Interviewer: The target is barrier-to-autointegration factor from Bdelloidea: MSSTTSQKFRDFTSEPLKDKQLNEVPGLGPKLASNLEQSGITKAYELLGIYLTLLKNKEYFELWIRDNAGANRHQAKQCADSIDAFCSQFL

The starting nanobody, numbered sequentially along its chain, is: EVQLVESGGGLVQAGGSLGLSCSASGLDGDPLIMGWYRQAPGKQREFVARILSGGIINYADTVKGRFTISRDNAKNTVYLQMNSLKPEDTAVYYCSSWEVKSGSYWGQGTLVTVSS

Folding the sequences together gives this model.
Amino acid sequence: MSSTTSQKFRDFTSEPLKDKQLNEVPGLGPKLASNLEQSGITKAYELLGIYLTLLKNKEYFELWIRDNAGANRHQAKQCADSIDAFCSQFL
Amino acid sequence: EVQLVESGGGLVQAGGSLGLSCSASGLDGDPLIMGWYRQAPGKQREFVARILSGGIINYADTVKGRFTISRDNAKNTVYLQMNSLKPEDTAVYYCSSWEVKSGSYWGQGTLVTVSS
């Protein structure tokens, strides 16, 4: 079952980001969210800020989140796919 | 070899100001993200501020309005101006950098003590 067909993915990529919390981002479980909060990232829009700083490069973002949040390859891909799809819809 | 060296720490009274700097050497290019973290005795290291290569800046809520991060790319140096210091700001302050090829680097830390 692909993460891009889940209800969480569809919700995240089809509506405005607003003040969504990290647990609304596909690929972010409680441990990853806790790690990001320790790095000062508490909202989905802050994670988007990192992605934009990396010039919307999915591979760079995947490396960053693995290095800075301890994501495995699958979690990093899920998160990057979600943010990239959001950007394609709204940016 | 990449090295991050912090300087500017010291003892300051509450309400005072202190400026930290962090010089990076041995870089093969400009880091995409530089920042500051701090660790008080017996506590987890916590985020303070970061500045991204595009000029985007993030601050921890606990320091917004009091601390200012800035960056001199020509010198590969990042600064943290700390104003209106409180005893709760007492910690070892660490400089950090991140870039695609090499990942993360950390400095050795500089102690800031804020007395009441």
């Amino acid at each position: 079952m692909s993460s891009t067909t889940s209800q969480k993915f569809r919700d995240f990529t089809s509506e405005p980001l607003k003040d969504k919390q990290l647990n609304e981002v596909p690929g972010l479980g409680p441990k990853l969210a806790s790690n990001l909060e320790q790095s000062g990232i508490t909202k989905a829009y802050e994670l988007l800020g990192i992605y934009l700083t990396l010039l919307k490069n999915k591979e760079y973002f995947e490396l960053w989140i693995r290095d800075n949040a301890g994501a495995n390859r699958h979690q990093a891909k899920q998160c990057a796919d979600s943010i990239d799809a959001f950007c394609s819809q709204f940016l | 070899e990449v090295q991050l060296v912090e300087s500017g720490g010291g003892l300051v009274q509450a309400g005072g100001s202190l400026g930290l700097s962090c010089s990076a050497s041995g870089l093969d290019g400009d880091p995409l993200i530089m920042g500051w973290y701090r660790q008080a005795p017996g506590k987890q290291r916590e985020f303070v501020a970061r500045i991204l290569s595009g000029g985007i800046i993030n601050y921890a809520d606990t320091v917004k309005g009091r601390f200012t991060i800035s960056r001199d790319n020509a010198k590969n140096t990042v600064y943290l101006q700390m104003n209106s210091l409180k005893p709760e700001d007492t910690a070892v302050y660490y400089c950090s950098s991140w870039e695609v090829k090499s990942g993360s680097y950390w400095g050795q830390g500089t102690l800031v003590t804020v007395s009441s």

Designer: Every structure and binding outcome here is computed, and none is measured.

Interviewer: Consider S53→D/I56→L/G103→S in the nanobody. Does it raise, lower, or preserve binding?

Designer: Lowers it, in the prediction. The first two mutations sit in CDR2 and the third in CDR3. Neither the start nor this variant has a reliable docked position, so contacts cannot explain the drop. The start remains the running best.

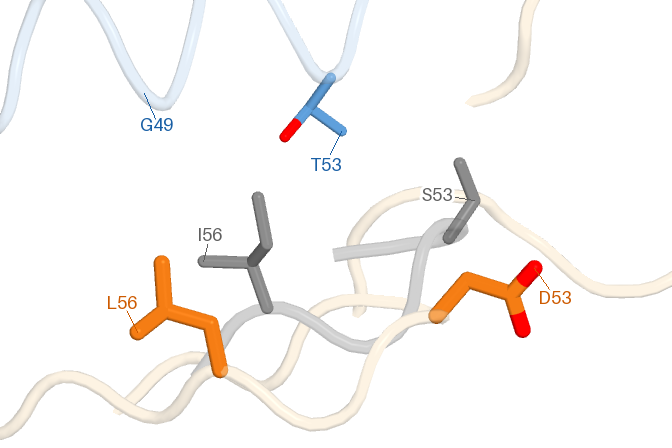
Binder I56→L and S53→D with target G49 and T53, showing old side chains in gray, new ones in orange and target residues in blue. Each close-up shows one of several predicted models, with close polar atoms joined by dashes; the text counts only contacts that most of the models share.

Interviewer: R50→H: keep or toss, binding-wise?

Designer: Toss; predicted binding worsens. This CDR2 mutation trades a long, positive side chain for a shorter, mostly neutral ring. The binding mode is still unresolved, so I cannot name a lost contact.

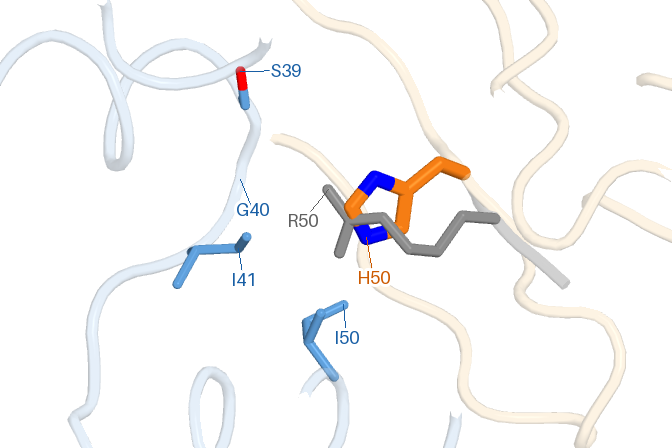
Binder R50→H with target S39, G40, I41 and I50.

Interviewer: Does R50→L undermine the running best?

Designer: Yes, it is predicted to, again without a trustworthy pose. Leucine offers only hydrocarbon. With two different replacements faring worse, I suspect arginine's reach or polar tip matters, and it stays.

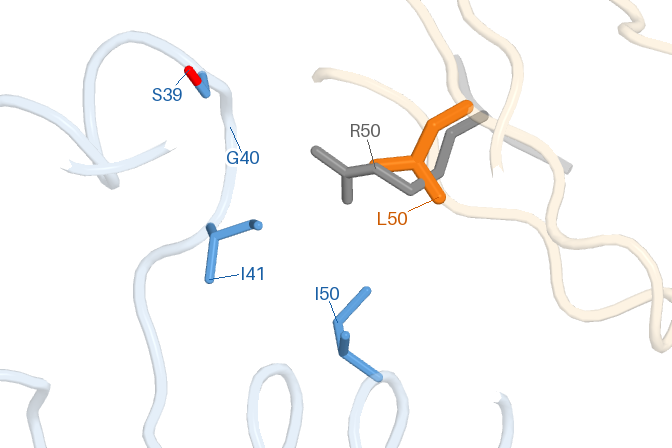
Binder R50→L with target S39, G40, I41 and I50.

Interviewer: Does binding get worse or better with S53→V?

Designer: Most likely neither, by the prediction. Replacing this CDR2 hydroxyl with a small, branched hydrophobic group leaves the placement just as uncertain. We retain serine.

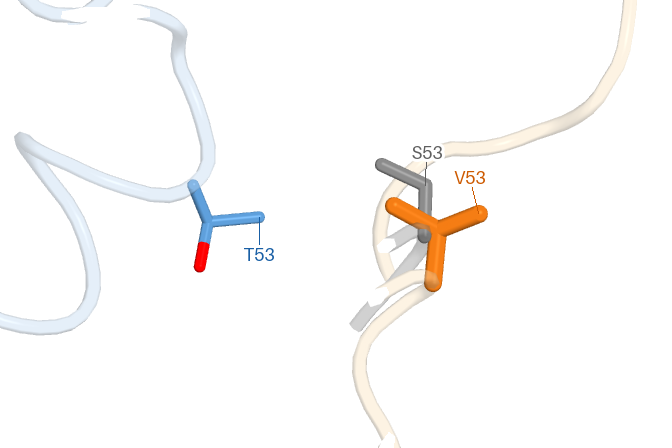
Binder S53→V with target T53.

Interviewer: Consider S104→N. What happens to binding?

Designer: Predicted binding rises. A credible complex now emerges, with this CDR3 asparagine hydrogen-bonding to N68 on a target helix. Its amide reaches farther than serine's hydroxyl and can both donate and accept hydrogen bonds, which may help anchor the loop. This becomes the running best.

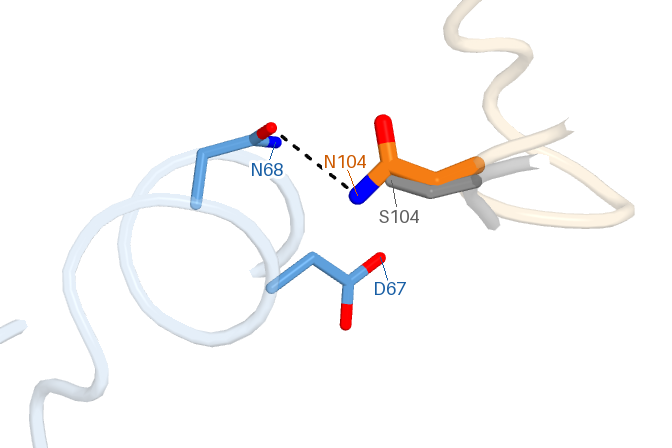
Binder S104→N with target D67 and N68.

Interviewer: I33→V/S53→N/N104→G: keep or toss?

Designer: Toss; modelled binding worsens and the pose becomes uncertain. In the running best, I33 in CDR1 rests against target I50, S53 grazes target T53, and N104 bonds to target N68. Valine shortens the first side chain and glycine removes the amide altogether. Either could hurt, but three simultaneous mutations leave the blame unassigned.

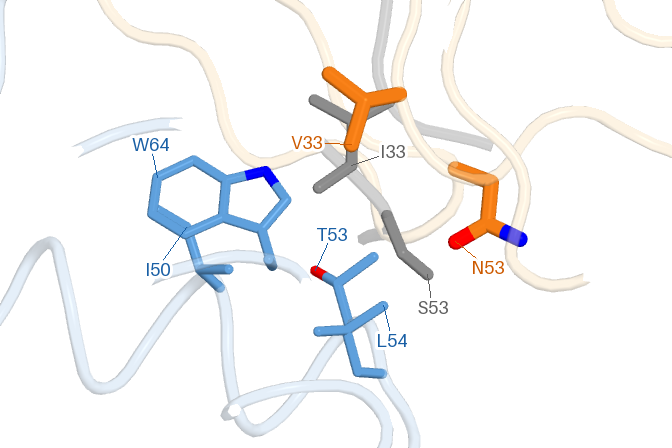
Binder I33→V and S53→N with target I50, T53, L54 and W64.

Interviewer: Does I33→F/I56→N/N58→S undermine what the running best does well?

Designer: No, it builds on it in the prediction, and all three carry forward. Where isoleucine meets only target I50, F33 lies against target I50, T53, L54 and W64, a largely hydrophobic helical patch that suits an aromatic ring. In CDR2, I56 brushes target G49 and N58 brushes target G40 and E46, while their replacements make no lasting contact. The broader packing is a plausible cause, though no variant isolates it.

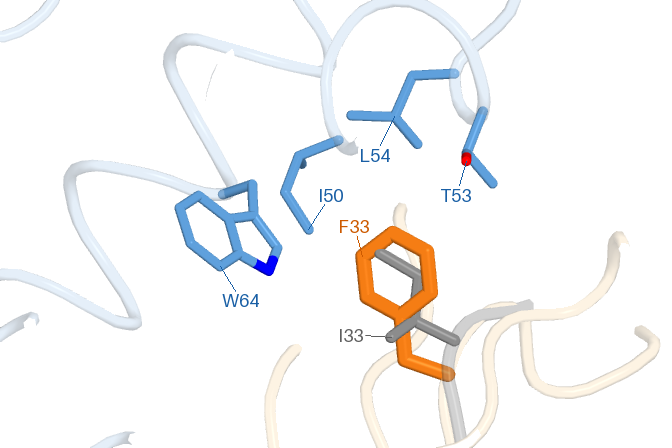
Binder I33→F with target I50, T53, L54 and W64.

Interviewer: Is binding worse or better with F33→Y/R50→H/V100→I?

Designer: Much worse, the prediction says, with no dependable pose left. Tyrosine brings a hydroxyl to F33's hydrophobic patch. Histidine replaces an arginine that hydrogen-bonds to the backbone of target S39, and isoleucine enlarges a CDR3 valine resting on target Y60. R50→H is already unfavorable alone in the starting design, but the others may contribute. We discard the set.

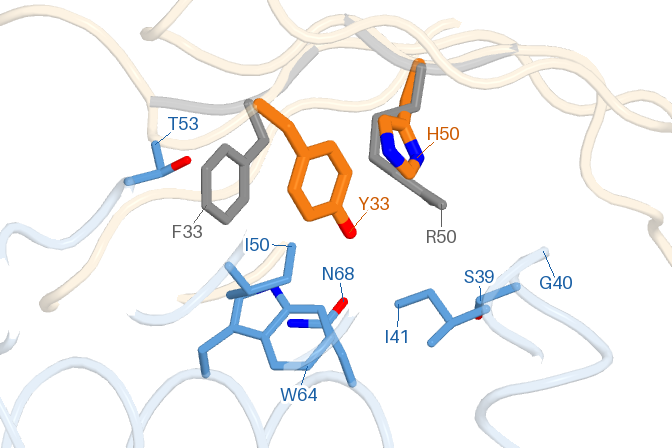
Binder F33→Y and R50→H, overlaid on the earlier pose, with target S39, G40, I41, I50, T53, W64 and N68.

Interviewer: Consider F33→V/L52→Y/V100→R. Does it raise, lower, or preserve binding?

Designer: Lowers it sharply in the model, and the docking becomes unreliable. All three original residues provide nonpolar packing: F33 on its patch, L52 in CDR2 on target I50 and T53, and V100 on target Y60. Shrinking the first, enlarging the second and charging the third could each spoil the fit. None carries forward.

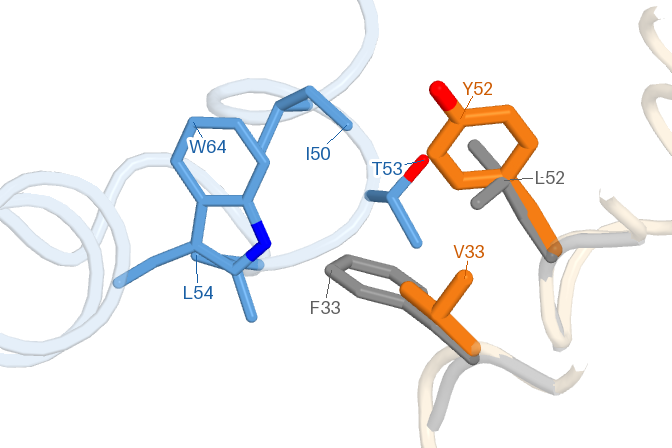
Binder L52→Y and F33→V, overlaid on the earlier pose, with target I50, T53, L54 and W64.

Interviewer: L32→I: keep or toss?

Designer: Either; predicted binding is about the same. This CDR1 leucine only skims target L54, whereas isoleucine nestles against it. A closer contact evidently need not improve the whole design, so the running best retains leucine.

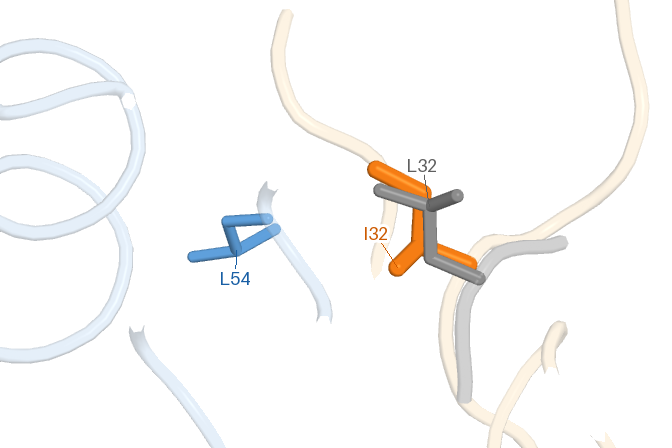
Binder L32→I with target L54.

Interviewer: Does W98→L undermine the running best?

Designer: Yes, severely, according to the prediction. W98 in CDR3 lies against target L54, L63, W64 and D67, and also hydrogen-bonds to that aspartate. With leucine, no convincing pose survives. It lacks both the broad ring and its NH donor, so I infer that tryptophan is an anchor, though I cannot separate those two roles. W98 stays.

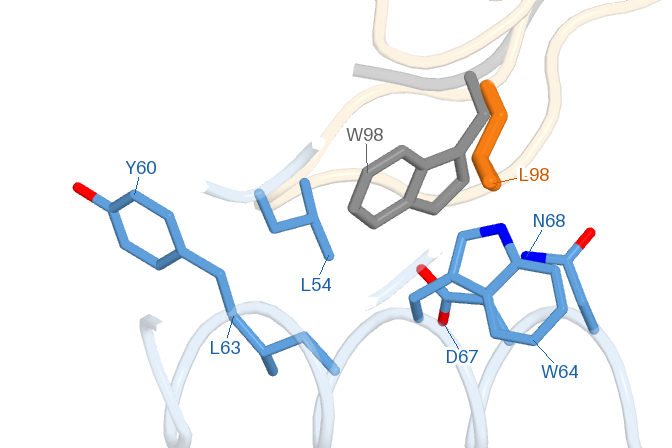
Binder W98→L, overlaid on the earlier pose, with target L54, Y60, L63, W64, D67 and N68.

Interviewer: Does binding get worse or better with R50→N?

Designer: Far worse, most likely: the model no longer places the nanobody with confidence. Asparagine can donate hydrogen bonds, but it is uncharged and probably too short to reach the backbone of target S39 as arginine does. Polarity alone seems insufficient, and we retain R50.

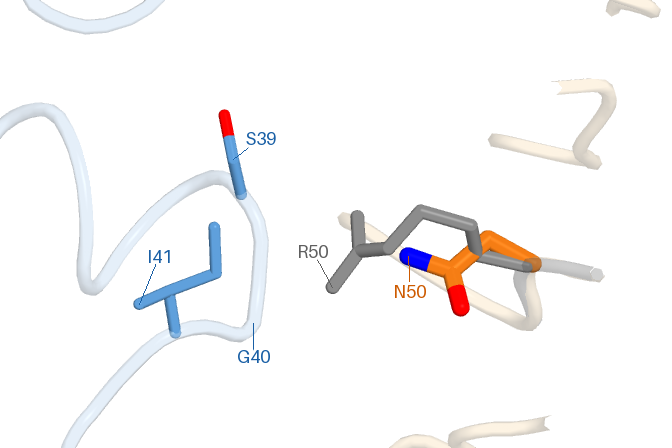
Binder R50→N, overlaid on the earlier pose, with target S39, G40 and I41.

Interviewer: Consider V100→P. What does it do to binding?

Designer: Raises it greatly in the prediction, giving a new running best. Proline sits against target Y60 just as valine does, but binder P31, over in CDR1, gains packing against target L54 and Y60. Proline restricts the backbone, so it may hold CDR3 in a shape that seats the neighboring loop better.

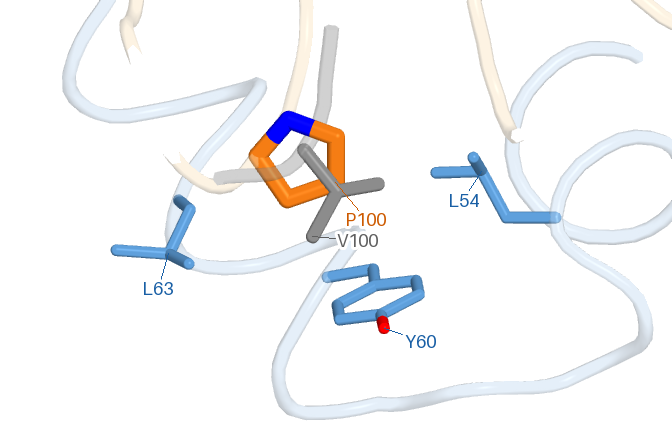
Binder V100→P with target L54, Y60 and L63.

Interviewer: F33→W/R50→S/P100→A: keep or toss?

Designer: Toss; computed binding falls steeply and the pose is no longer secure. Tryptophan may be too bulky for F33's patch. Serine is unlikely to replace R50's bond to the target S39 backbone or its packing on target I41, and alanine removes the rigid ring beside target Y60. Their individual costs are unknown.

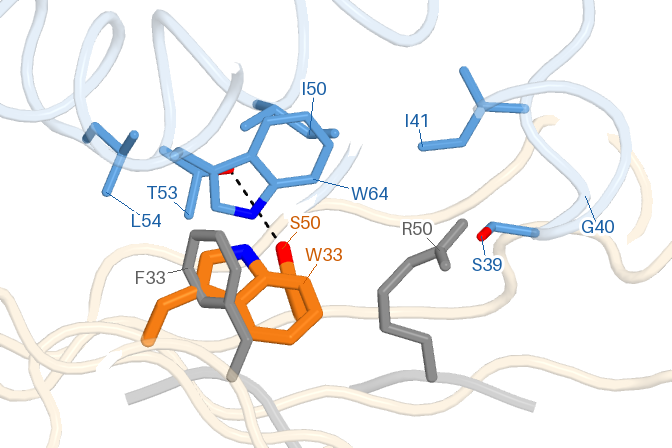
Binder F33→W and R50→S with target S39, G40, I41, I50, T53, L54 and W64.

Interviewer: Does G103→I undermine the running best?

Designer: Yes, heavily, in the prediction. This CDR3 glycine has only a glancing contact with target D67, yet isoleucine leaves no reliable complex. The lost contact hardly explains that. The loop may need glycine's backbone freedom, or lack room for a branched side chain. G103 stays.

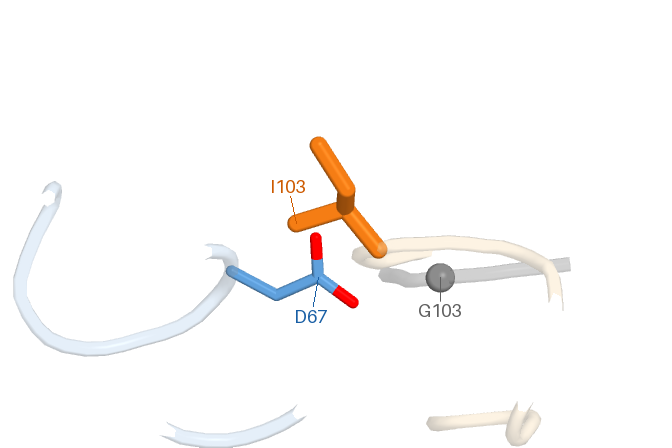
Binder G103→I, overlaid on the earlier pose, with target D67.

Interviewer: Is binding worse or better with P31→E/R50→K/S53→Y?

Designer: Much worse, by the prediction. Glutamate loses P31's packing on target L54 and Y60, and tyrosine loses S53's faint touch on target T53. Lysine keeps the positive charge but merely grazes target S39, without arginine's backbone bond or its packing on target I41. Charge alone seems not to preserve those contacts, though the three mutations cannot be judged separately. We discard them.

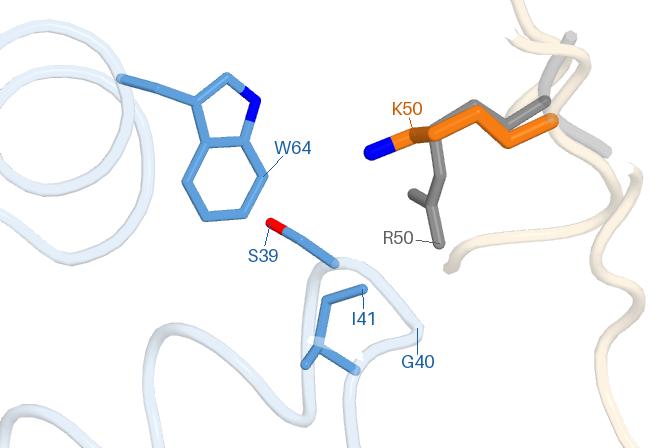
Binder R50→K with target S39, G40, I41 and W64.

Interviewer: Which design is best overall?

Designer: The one carrying I33→F/I56→N/N58→S/V100→P/S104→N. It has a confidently modelled interface and is predicted to bind far better than the start.

Its sequence is: EVQLVESGGGLVQAGGSLGLSCSASGLDGDPLFMGWYRQAPGKQREFVARILSGGNISYADTVKGRFTISRDNAKNTVYLQMNSLKPEDTAVYYCSSWEPKSGNYWGQGTLVTVSS

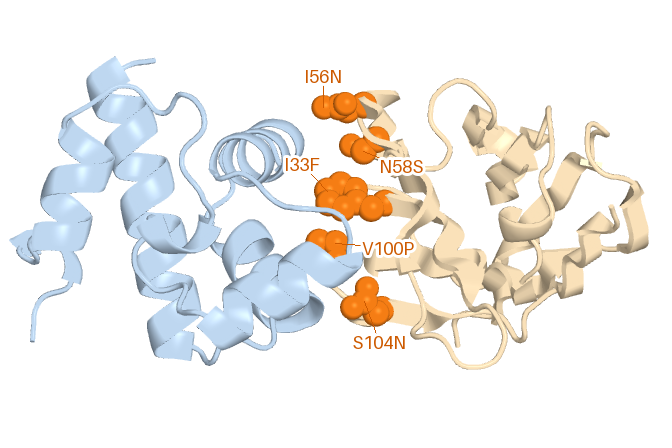
The whole final complex, with the target in pale blue, the binder in pale orange and side chains that differ from the start as orange spheres.

Interviewer: What does this target want from a binder?

Designer: The predictions favor well-fitted nonpolar packing across its helices. Binder F33 and W98 supply aromatic rings that meet target L54 and W64, while L52 adds an aliphatic side chain against target I50 and T53. Compact prolines at binder positions 31 and 100 meet target Y60. Framework residues help too, with Y37 against target S39 and F47 against target S39 and G40.

Around that core, they favor hydrogen-bond donors with the right reach: binder R50 to the target S39 backbone, W98 to target D67, and N104, which in the final model bonds to the backbone of target D67.

They argue against replacing binder R50, shrinking W98 to leucine or putting a bulky residue at G103. Changing F33 or placing charges at binder positions 31 and 100 also looks risky, though that evidence comes only from combined mutations.